# Side-chain swaps in a minibinder against a bacterial DUF4375 protein

The binder covered a largely helical surface of a bacterial DUF4375 domain-containing protein. This face was rich in aspartate and glutamate, with asparagines, glycines and nonpolar patches between them.

Target sequence: MNKLDAQSVIEELEAEINNGGLDQYFTNSAGDRAHQAVRALRAVRAEHTATIIERAIAKFPNALVPGERDLRLDILEDLSPHGDLFAAEDAAFLEYRDDLAGLVAAYLERT

Starting binder, 89 residues: QRRRRRTRAERERRREERQERENGKFKENFNQLADLFIANGNLTEDEARDFLAEFERELDEAPDPEDAFDALHALFRELIRIVQENRRR

The two are predicted to dock like this:
Amino acid sequence: MNKLDAQSVIEELEAEINNGGLDQYFTNSAGDRAHQAVRALRAVRAEHTATIIERAIAKFPNALVPGERDLRLDILEDLSPHGDLFAAEDAAFLEYRDDLAGLVAAYLERT
Amino acid sequence: QRRRRRTRAERERRREERQERENGKFKENFNQLADLFIANGNLTEDEARDFLAEFERELDEAPDPEDAFDALHALFRELIRIVQENRRR
């Protein structure tokens, strides 16, 4: 994964969670890249945040978030019909224990 | 036991219903975050009040939260920047 893709994936994840939580993230096209987001978070050394996203992913069958959005939405309607399945992960993410902006900036400066 | 597949129209309707629920989360998330940061000493009550007032203004001025999305995200990022700066002190 190149550095600009890692930045893009993390910023998209952050924007969706800030606006409507992980439920919005997995509902929208940003969720197509959920597994890439975990890899990007670990690449920038946002380990706490990566663990949060992995806990959310683990709630999907086989810990696999479908890249195909219609299938993912069908699964979400079964798992989280009221959109509250990820409330604990949303709260943990929004504590911002990792300085995501700083970690991404440092990552982009590394060779 | 056979599970009925959703039609295209049902998927679109459910996506819209989900989006409406998720737009309400933005305000709840902001309030919860501000309360946490105040309790931890990383944000003053006056700072939280100012951010909340501007947050509400952006929501009121847009036809819906999607139209205000970039501005609301910028407010979240500014709040987080202040909190991270205060944590380093």

Every structure and binding outcome here was predicted, and none was measured. Each trial made swaps in the binder and was compared with the parent sequence, meaning the best design up to that point.

## Trial 1: Lys25Arg and Phe26Ser

In the binder's first helix, Lys25 touched the target's Gly20 and hydrogen-bonded to its Gly83 backbone, while Phe26 lay against target Asn18 and Asn19. The predicted effect was strongly positive, and the variant became the parent sequence.

Arg25 bonded to both glycine backbones, plausibly because its guanidinium offers more hydrogen-bond donors. Ser26 kept the main-chain bond to Asn19, and binder Asn29 now reached the Asn18 backbone. Neither swap could be credited alone.

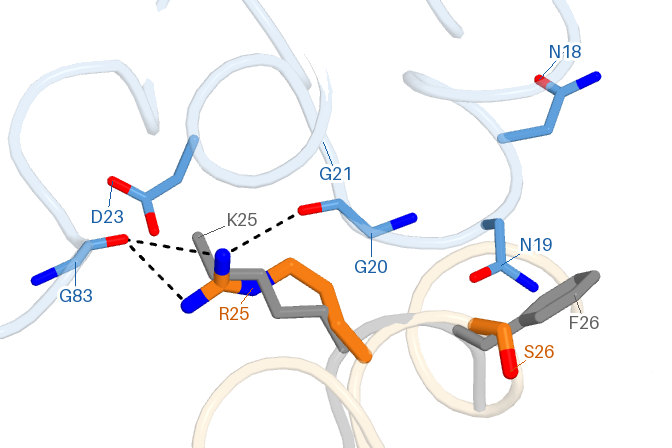
Lys25Arg and Phe26Ser near target Asn19, Gly20 and Gly83, with old side chains gray, new ones orange and target residues blue. Throughout, dashed lines are the polar contacts of just the one model drawn; the text follows the consensus of the predictions, so the two can differ.

## Trial 2: Arg2Gln and Gln84Arg

Arg2, in the N-terminal loop, had no lasting partner. Gln84, in the third helix, bonded to the target's Tyr96 backbone and touched its Asp99. The variant was much less likely to bind, by the model, and was dropped.

No reliable pose emerged. Gln84Arg was the likelier cause, since it replaced a working contact.

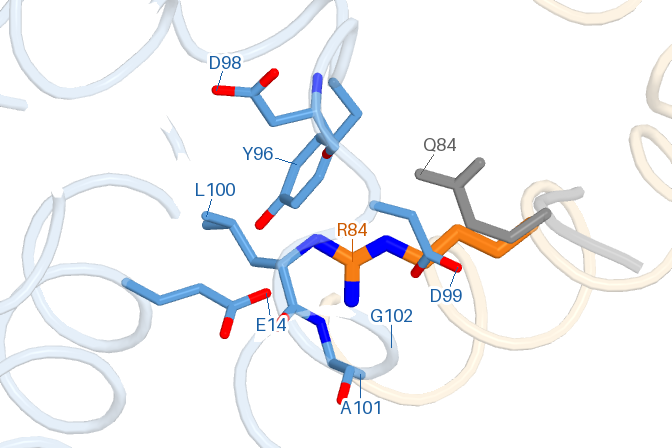
Gln84Arg, laid onto the earlier pose, near target Tyr96 and Asp99.

## Trial 3: Arg3His and Arg5Leu

In the same loop, Arg3 had no persistent contact in this parent, and Arg5 grazed target Asp74. The ranking hardly moved, so the parent stayed.

His3 brushed target Asp78, and Leu5 found no partner. These arginines apparently contributed little here.

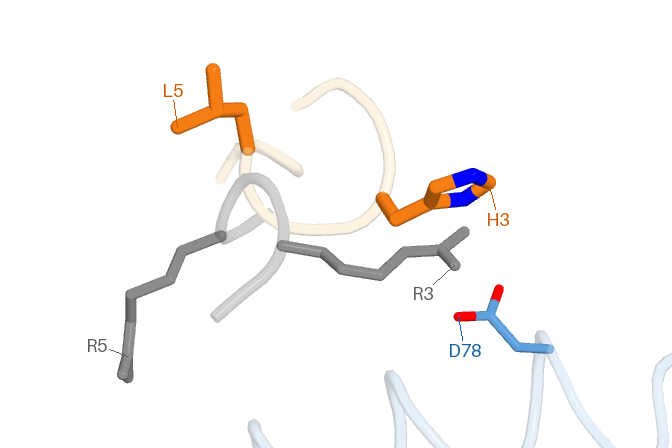
Arg3His and Arg5Leu near target Asp78, with the old binder laid onto the new pose.

## Trial 4: Phe76Leu and Ile80Val

These third-helix residues rested against the target, Phe76 on Asn18 and Ile80 on Tyr96. The variant ranked far lower and was discarded.

The model could not place it with confidence. Both swaps kept nonpolar character but removed bulk, perhaps leaving the interface underfilled.

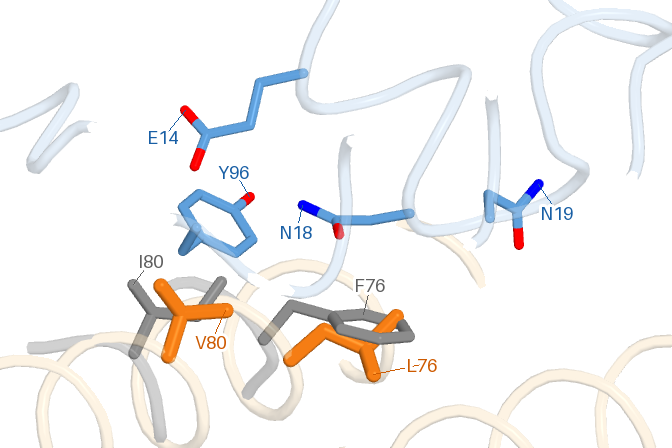
Phe76Leu and Ile80Val near target Asn18 and Tyr96.

## Trial 5: Arg3Trp

The parent's Arg3 still lacked a regular partner. The predicted effect of tryptophan there was neutral, and it was not kept.

Trp3 spread over the target's Pro61, Ile75, Asp78 and Leu79. This mostly nonpolar patch suited an indole, so the contacts did not explain the flat result.

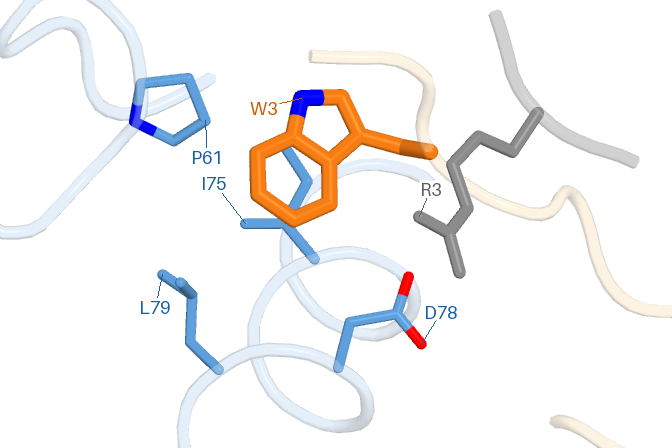
Arg3Trp beside target Pro61, Ile75, Asp78 and Leu79.

## Trial 6: Arg25Glu and Arg88His

Arg25 bonded to the target's Gly20 and Gly83 backbones, and Arg88, ending the third helix, formed a salt bridge with target Asp99. This variant was expected to be a much weaker binder and was set aside.

Glu25 only skimmed target Asn19, and His88 scarcely reached Asp99. Glutamate cannot donate hydrogen bonds to backbone carbonyls, and removing positive charge from both sites probably hurt against this acidic face.

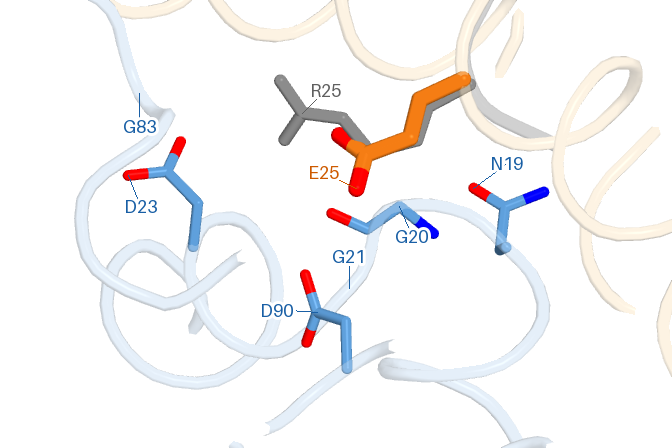
Arg25Glu near target Asn19, Gly20 and Gly83.

## Trial 7: Asn40Gln

Asn40, in the first helix, made no sustained contact with the target. The variant ranked higher and became the parent sequence.

Gln40 made none either, leaving the gain unexplained by contacts. Glutamine's greater helix propensity was one possibility.

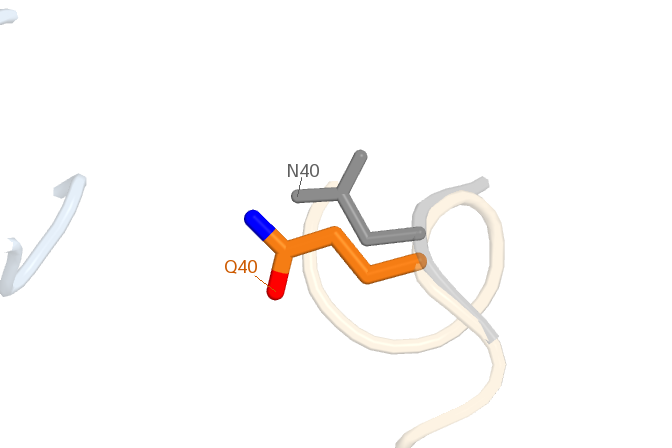
Asn40Gln, with no target residue close enough to draw.

## Trial 8: Arg25His, Leu33Glu and Phe76Arg

Arg25 held the target's glycine backbones, first-helix Leu33 lay against target Leu94 and Tyr96, and Phe76 covered target Asn18. The predicted effect was sharply negative, and the parent stood.

His25 lost the glycine contacts and Glu33 lost Tyr96, although Arg76 bonded to the Asn18 backbone. Shorter reach at 25 and new charges at two nonpolar positions could each have contributed.

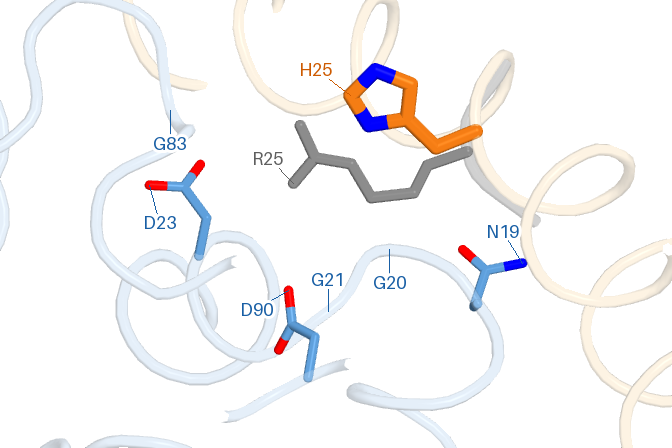
Arg25His near target Asn19, Gly20 and Gly83.

## Trial 9: Leu33Pro and Phe69Tyr

Leu33 touched the target's Leu94 and Tyr96, while Phe69, in the third helix, covered its Ala15, Glu16 and Asn19. By the model, the variant was far less likely to bind, and it went no further.

Pro33 retained only Leu94, and Tyr69 only Asn19. Proline may have distorted the helix, or the added hydroxyl may have fitted poorly. As with glutamate, position 33 lost Tyr96.

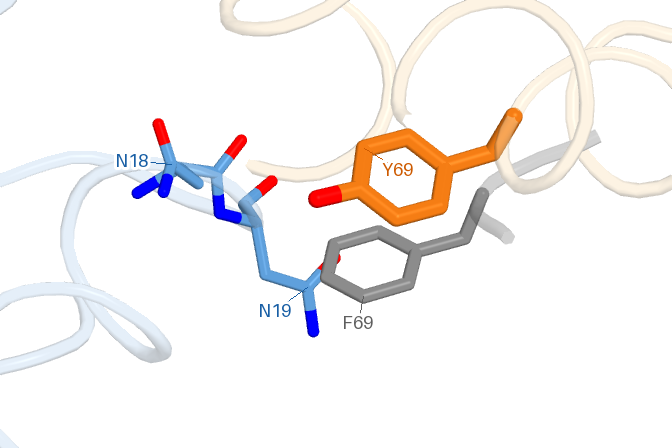
Phe69Tyr near target Asn18 and Asn19, with the old binder laid onto the new pose.

## Trial 10: Arg18Phe

The binder's first-helix Arg18 formed salt bridges with target Asp23 and Glu77, hydrogen-bonded to Thr27 and the Ser80 backbone, and touched Leu76. The variant ranked far lower and was rejected.

Phe18 kept only a contact with Thr27, and binder Glu22, Arg25 and Asn29 also lost contacts. This lone swap suggested that arginine's charge and hydrogen bonding anchored the helix.

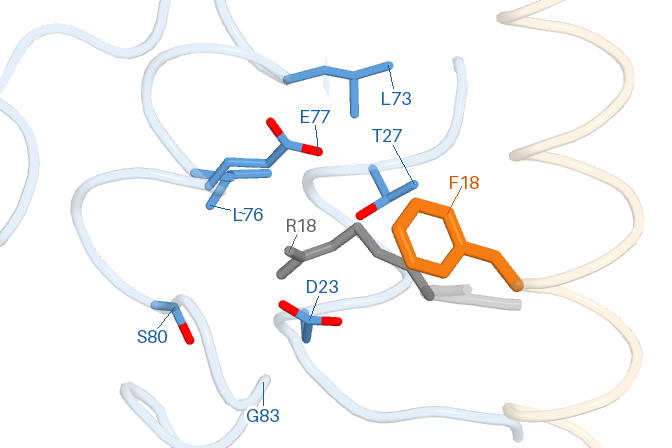
Arg18Phe near target Asp23, Thr27, Glu77 and Ser80.

## Trial 11: Arg18Ile and Arg87Met

Arg18 bridged target Asp23 and Glu77, while third-helix Arg87 bonded to the backbones of target Glu95 and Tyr96. A much weaker binder was expected, and the parent remained.

No trustworthy pose was found. Like phenylalanine, isoleucine could not pair with the acids, which may have been enough. The share due to Met87 was unknown.

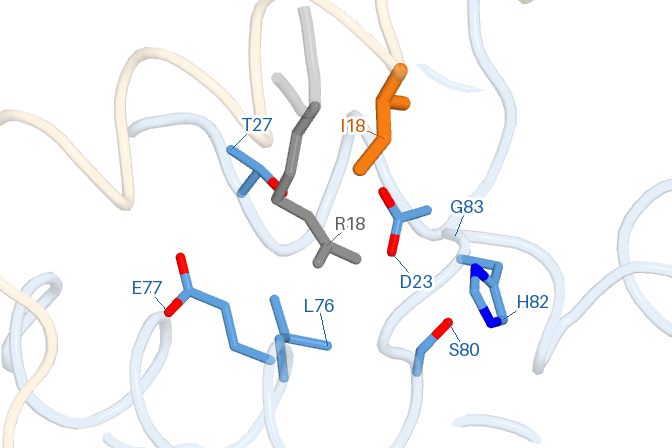
Arg18Ile near target Asp23, Thr27 and Glu77.

## Trial 12: Glu22His and His73Arg

First-helix Glu22 bonded to the target's Gln24 backbone but sat near the like charge of its Asp23. Third-helix His73 touched target Ala15. The variant was more likely to bind, by the model, and became the parent sequence.

His22 kept the Gln24 bond, hydrogen-bonded to Asp23 and touched target Gly20 and Thr27. Arg73 stayed against Ala15. Relief of charge repulsion was a plausible reason, though neither swap was tried alone.

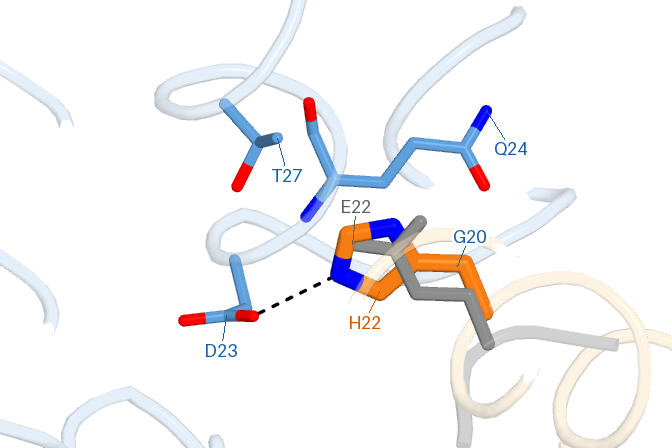
Glu22His among target Gly20, Asp23, Gln24 and Thr27.

## Trial 13: Arg3Trp and Arg4Leu

In this parent, Arg3 formed a salt bridge with target Asp78, while neighboring Arg4 had no stable partner. The predicted effect was negligible, and neither swap was retained.

Trp3 lay against target Ile75 and Asp78, and Leu4 grazed Asp74. The new packing may simply have offset the lost bridge.

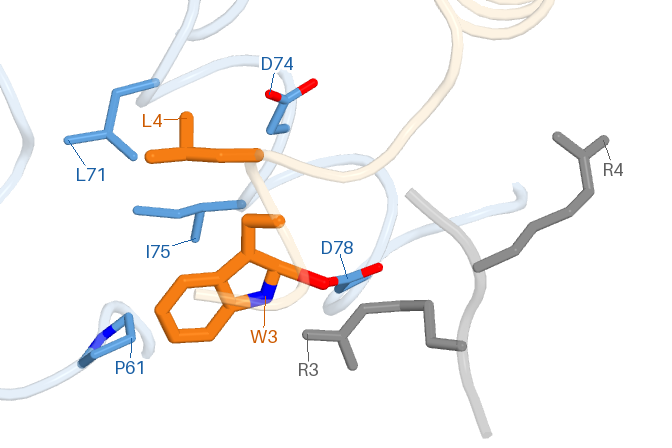
Arg3Trp and Arg4Leu near target Asp74, Ile75 and Asp78, with the old binder laid onto the new pose.

## Trial 14: Arg3Trp

This time Arg3, paired with target Asp78, was replaced alone. The variant ranked level with the parent, which stayed.

Trp3 covered target Pro61, Leu71, Ile75 and Asp78, and binder Arg5 gained a salt bridge to target Asp74. Again, a broader footprint brought no predicted benefit.

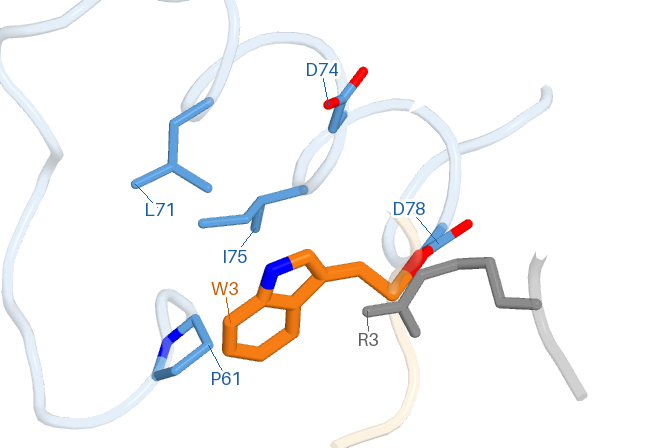
Arg3Trp near target Pro61, Leu71, Ile75 and Asp78, with the old binder laid onto the new pose.

## Trial 15: Arg4Leu and Phe55Ala

Neither Arg4 nor second-helix Phe55 engaged the target consistently. The variant was about as likely to bind, by the model, and was not adopted.

Neither replacement engaged it either. Contacts elsewhere shifted both ways, with binder Phe30 reaching target Asn18 and binder Ile80 leaving target Tyr96.

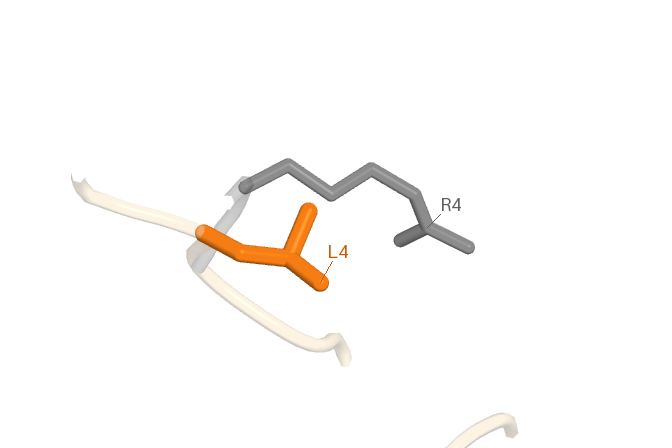
Arg4Leu, with no target residue close enough to draw.

## Trial 16: Arg4Leu

Arg4, without a regular partner, was swapped by itself. Expected binding was essentially unchanged, and the parent was kept.

Leu4 formed no lasting contact, suggesting that this position mattered little.

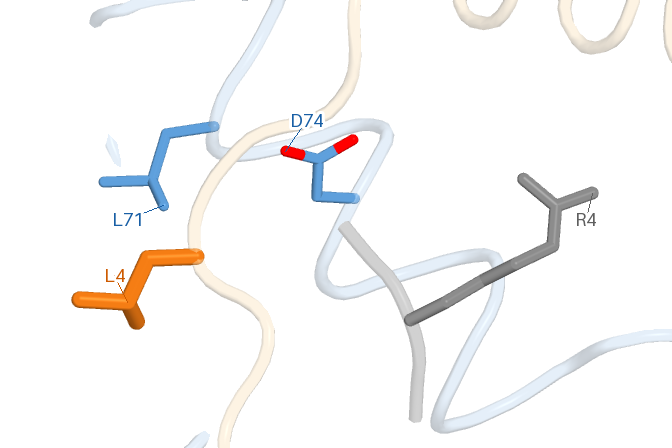
Arg4Leu near target Leu71 and Asp74, with the old binder laid onto the new pose.

## Trial 17: Arg3Trp, Arg6Met and Asp60Ala

Arg3 paired with target Asp78. Arg6, also in the loop, formed salt bridges with target Asp74 and Asp78 and touched Glu77. Second-helix Asp60 had no target partner. The variant was expected to be a stronger binder and became the parent sequence.

Trp3 covered the patch around target Ile75, while Met6 lay along target Leu73, Asp74 and Glu77. Ala60 found no partner. Since Trp3 alone had been neutral, the gain presumably needed Met6, Ala60 or both, perhaps with tryptophan and methionine seating the loop together.

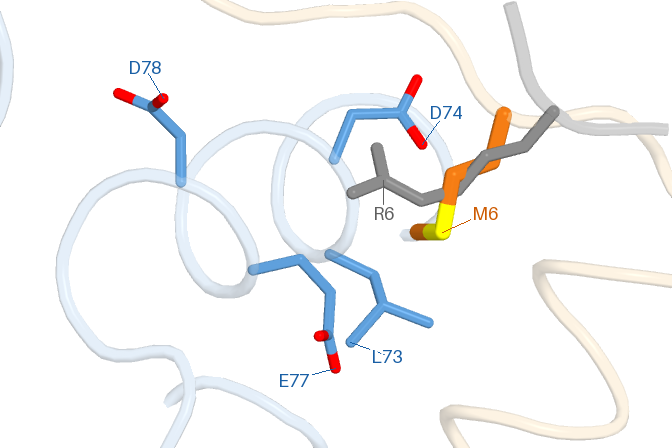
Arg6Met near target Leu73, Asp74, Glu77 and Asp78.

## Trial 18: Arg73Lys

Binder Arg73 now formed a salt bridge with target Glu12 and touched Ala15. The ranking stayed about the same, so arginine was retained.

Lys73 kept both contacts and added a bridge to target Glu16, while binder Phe69 lost target Ala15 and Asn19. Either positive side chain seemed adequate.

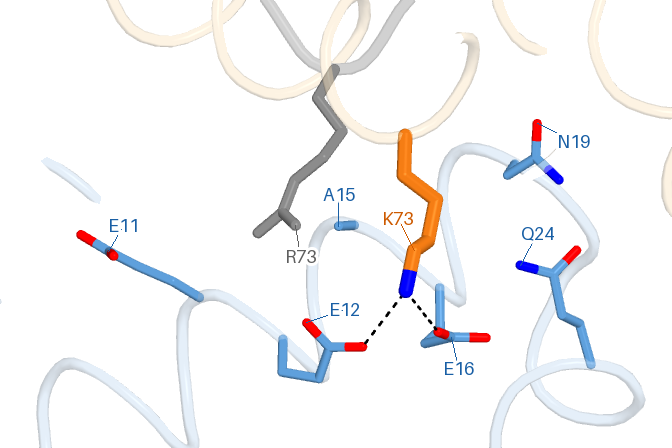
Arg73Lys near target Glu12, Ala15 and Glu16.

## The resulting design

The best design came from trial 17 and carried Arg3Trp, Arg6Met, Glu22His, Lys25Arg, Phe26Ser, Asn40Gln, Asp60Ala and His73Arg. It ranked far higher than the starting binder, with a confidently predicted interface.

Final sequence: QRWRRMTRAERERRREERQERHNGRSKENFNQLADLFIAQGNLTEDEARDFLAEFERELAEAPDPEDAFDALRALFRELIRIVQENRRR

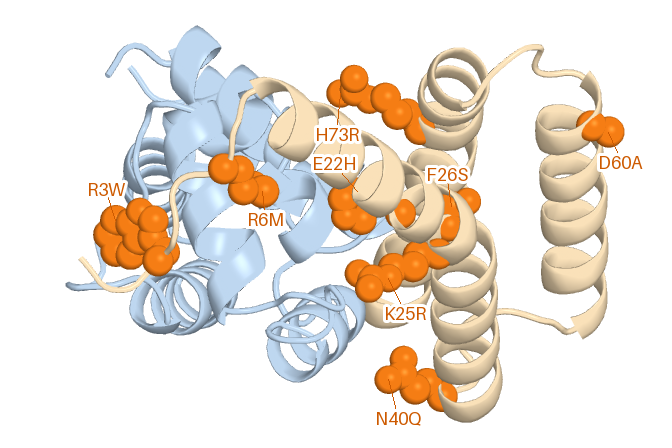
The final complex, with the target pale blue, the binder pale orange and side chains that differ from the start as orange spheres.

## What this target wants from a binder

The predictions favored a first helix that met the target's acids and exposed backbone with hydrogen-bond donors. The clearest case was binder Arg18, between target Asp23 and Glu77. Mixed trials also supported arginine at 25, histidine at 22 and serine at 26.

Elsewhere, the favored designs kept nonpolar Leu33 and Ile80 against target Tyr96, and Phe69 and Phe76 over the stretch from target Ala15 to Asn19. Binder Gln84 and Arg87 bonded to the target backbone around Tyr96. These positions were changed only alongside others, so their individual importance remained uncertain. Position 73 accepted arginine or lysine. The N-terminal loop was tolerant, and Trp3 came with a predicted gain only alongside Met6 and Ala60.

The predictions argued against nonpolar residues at binder position 18 and, less directly, against acids at 22 or 25, histidine at 25, charge or proline at 33, and shrinking 76 and 80 together.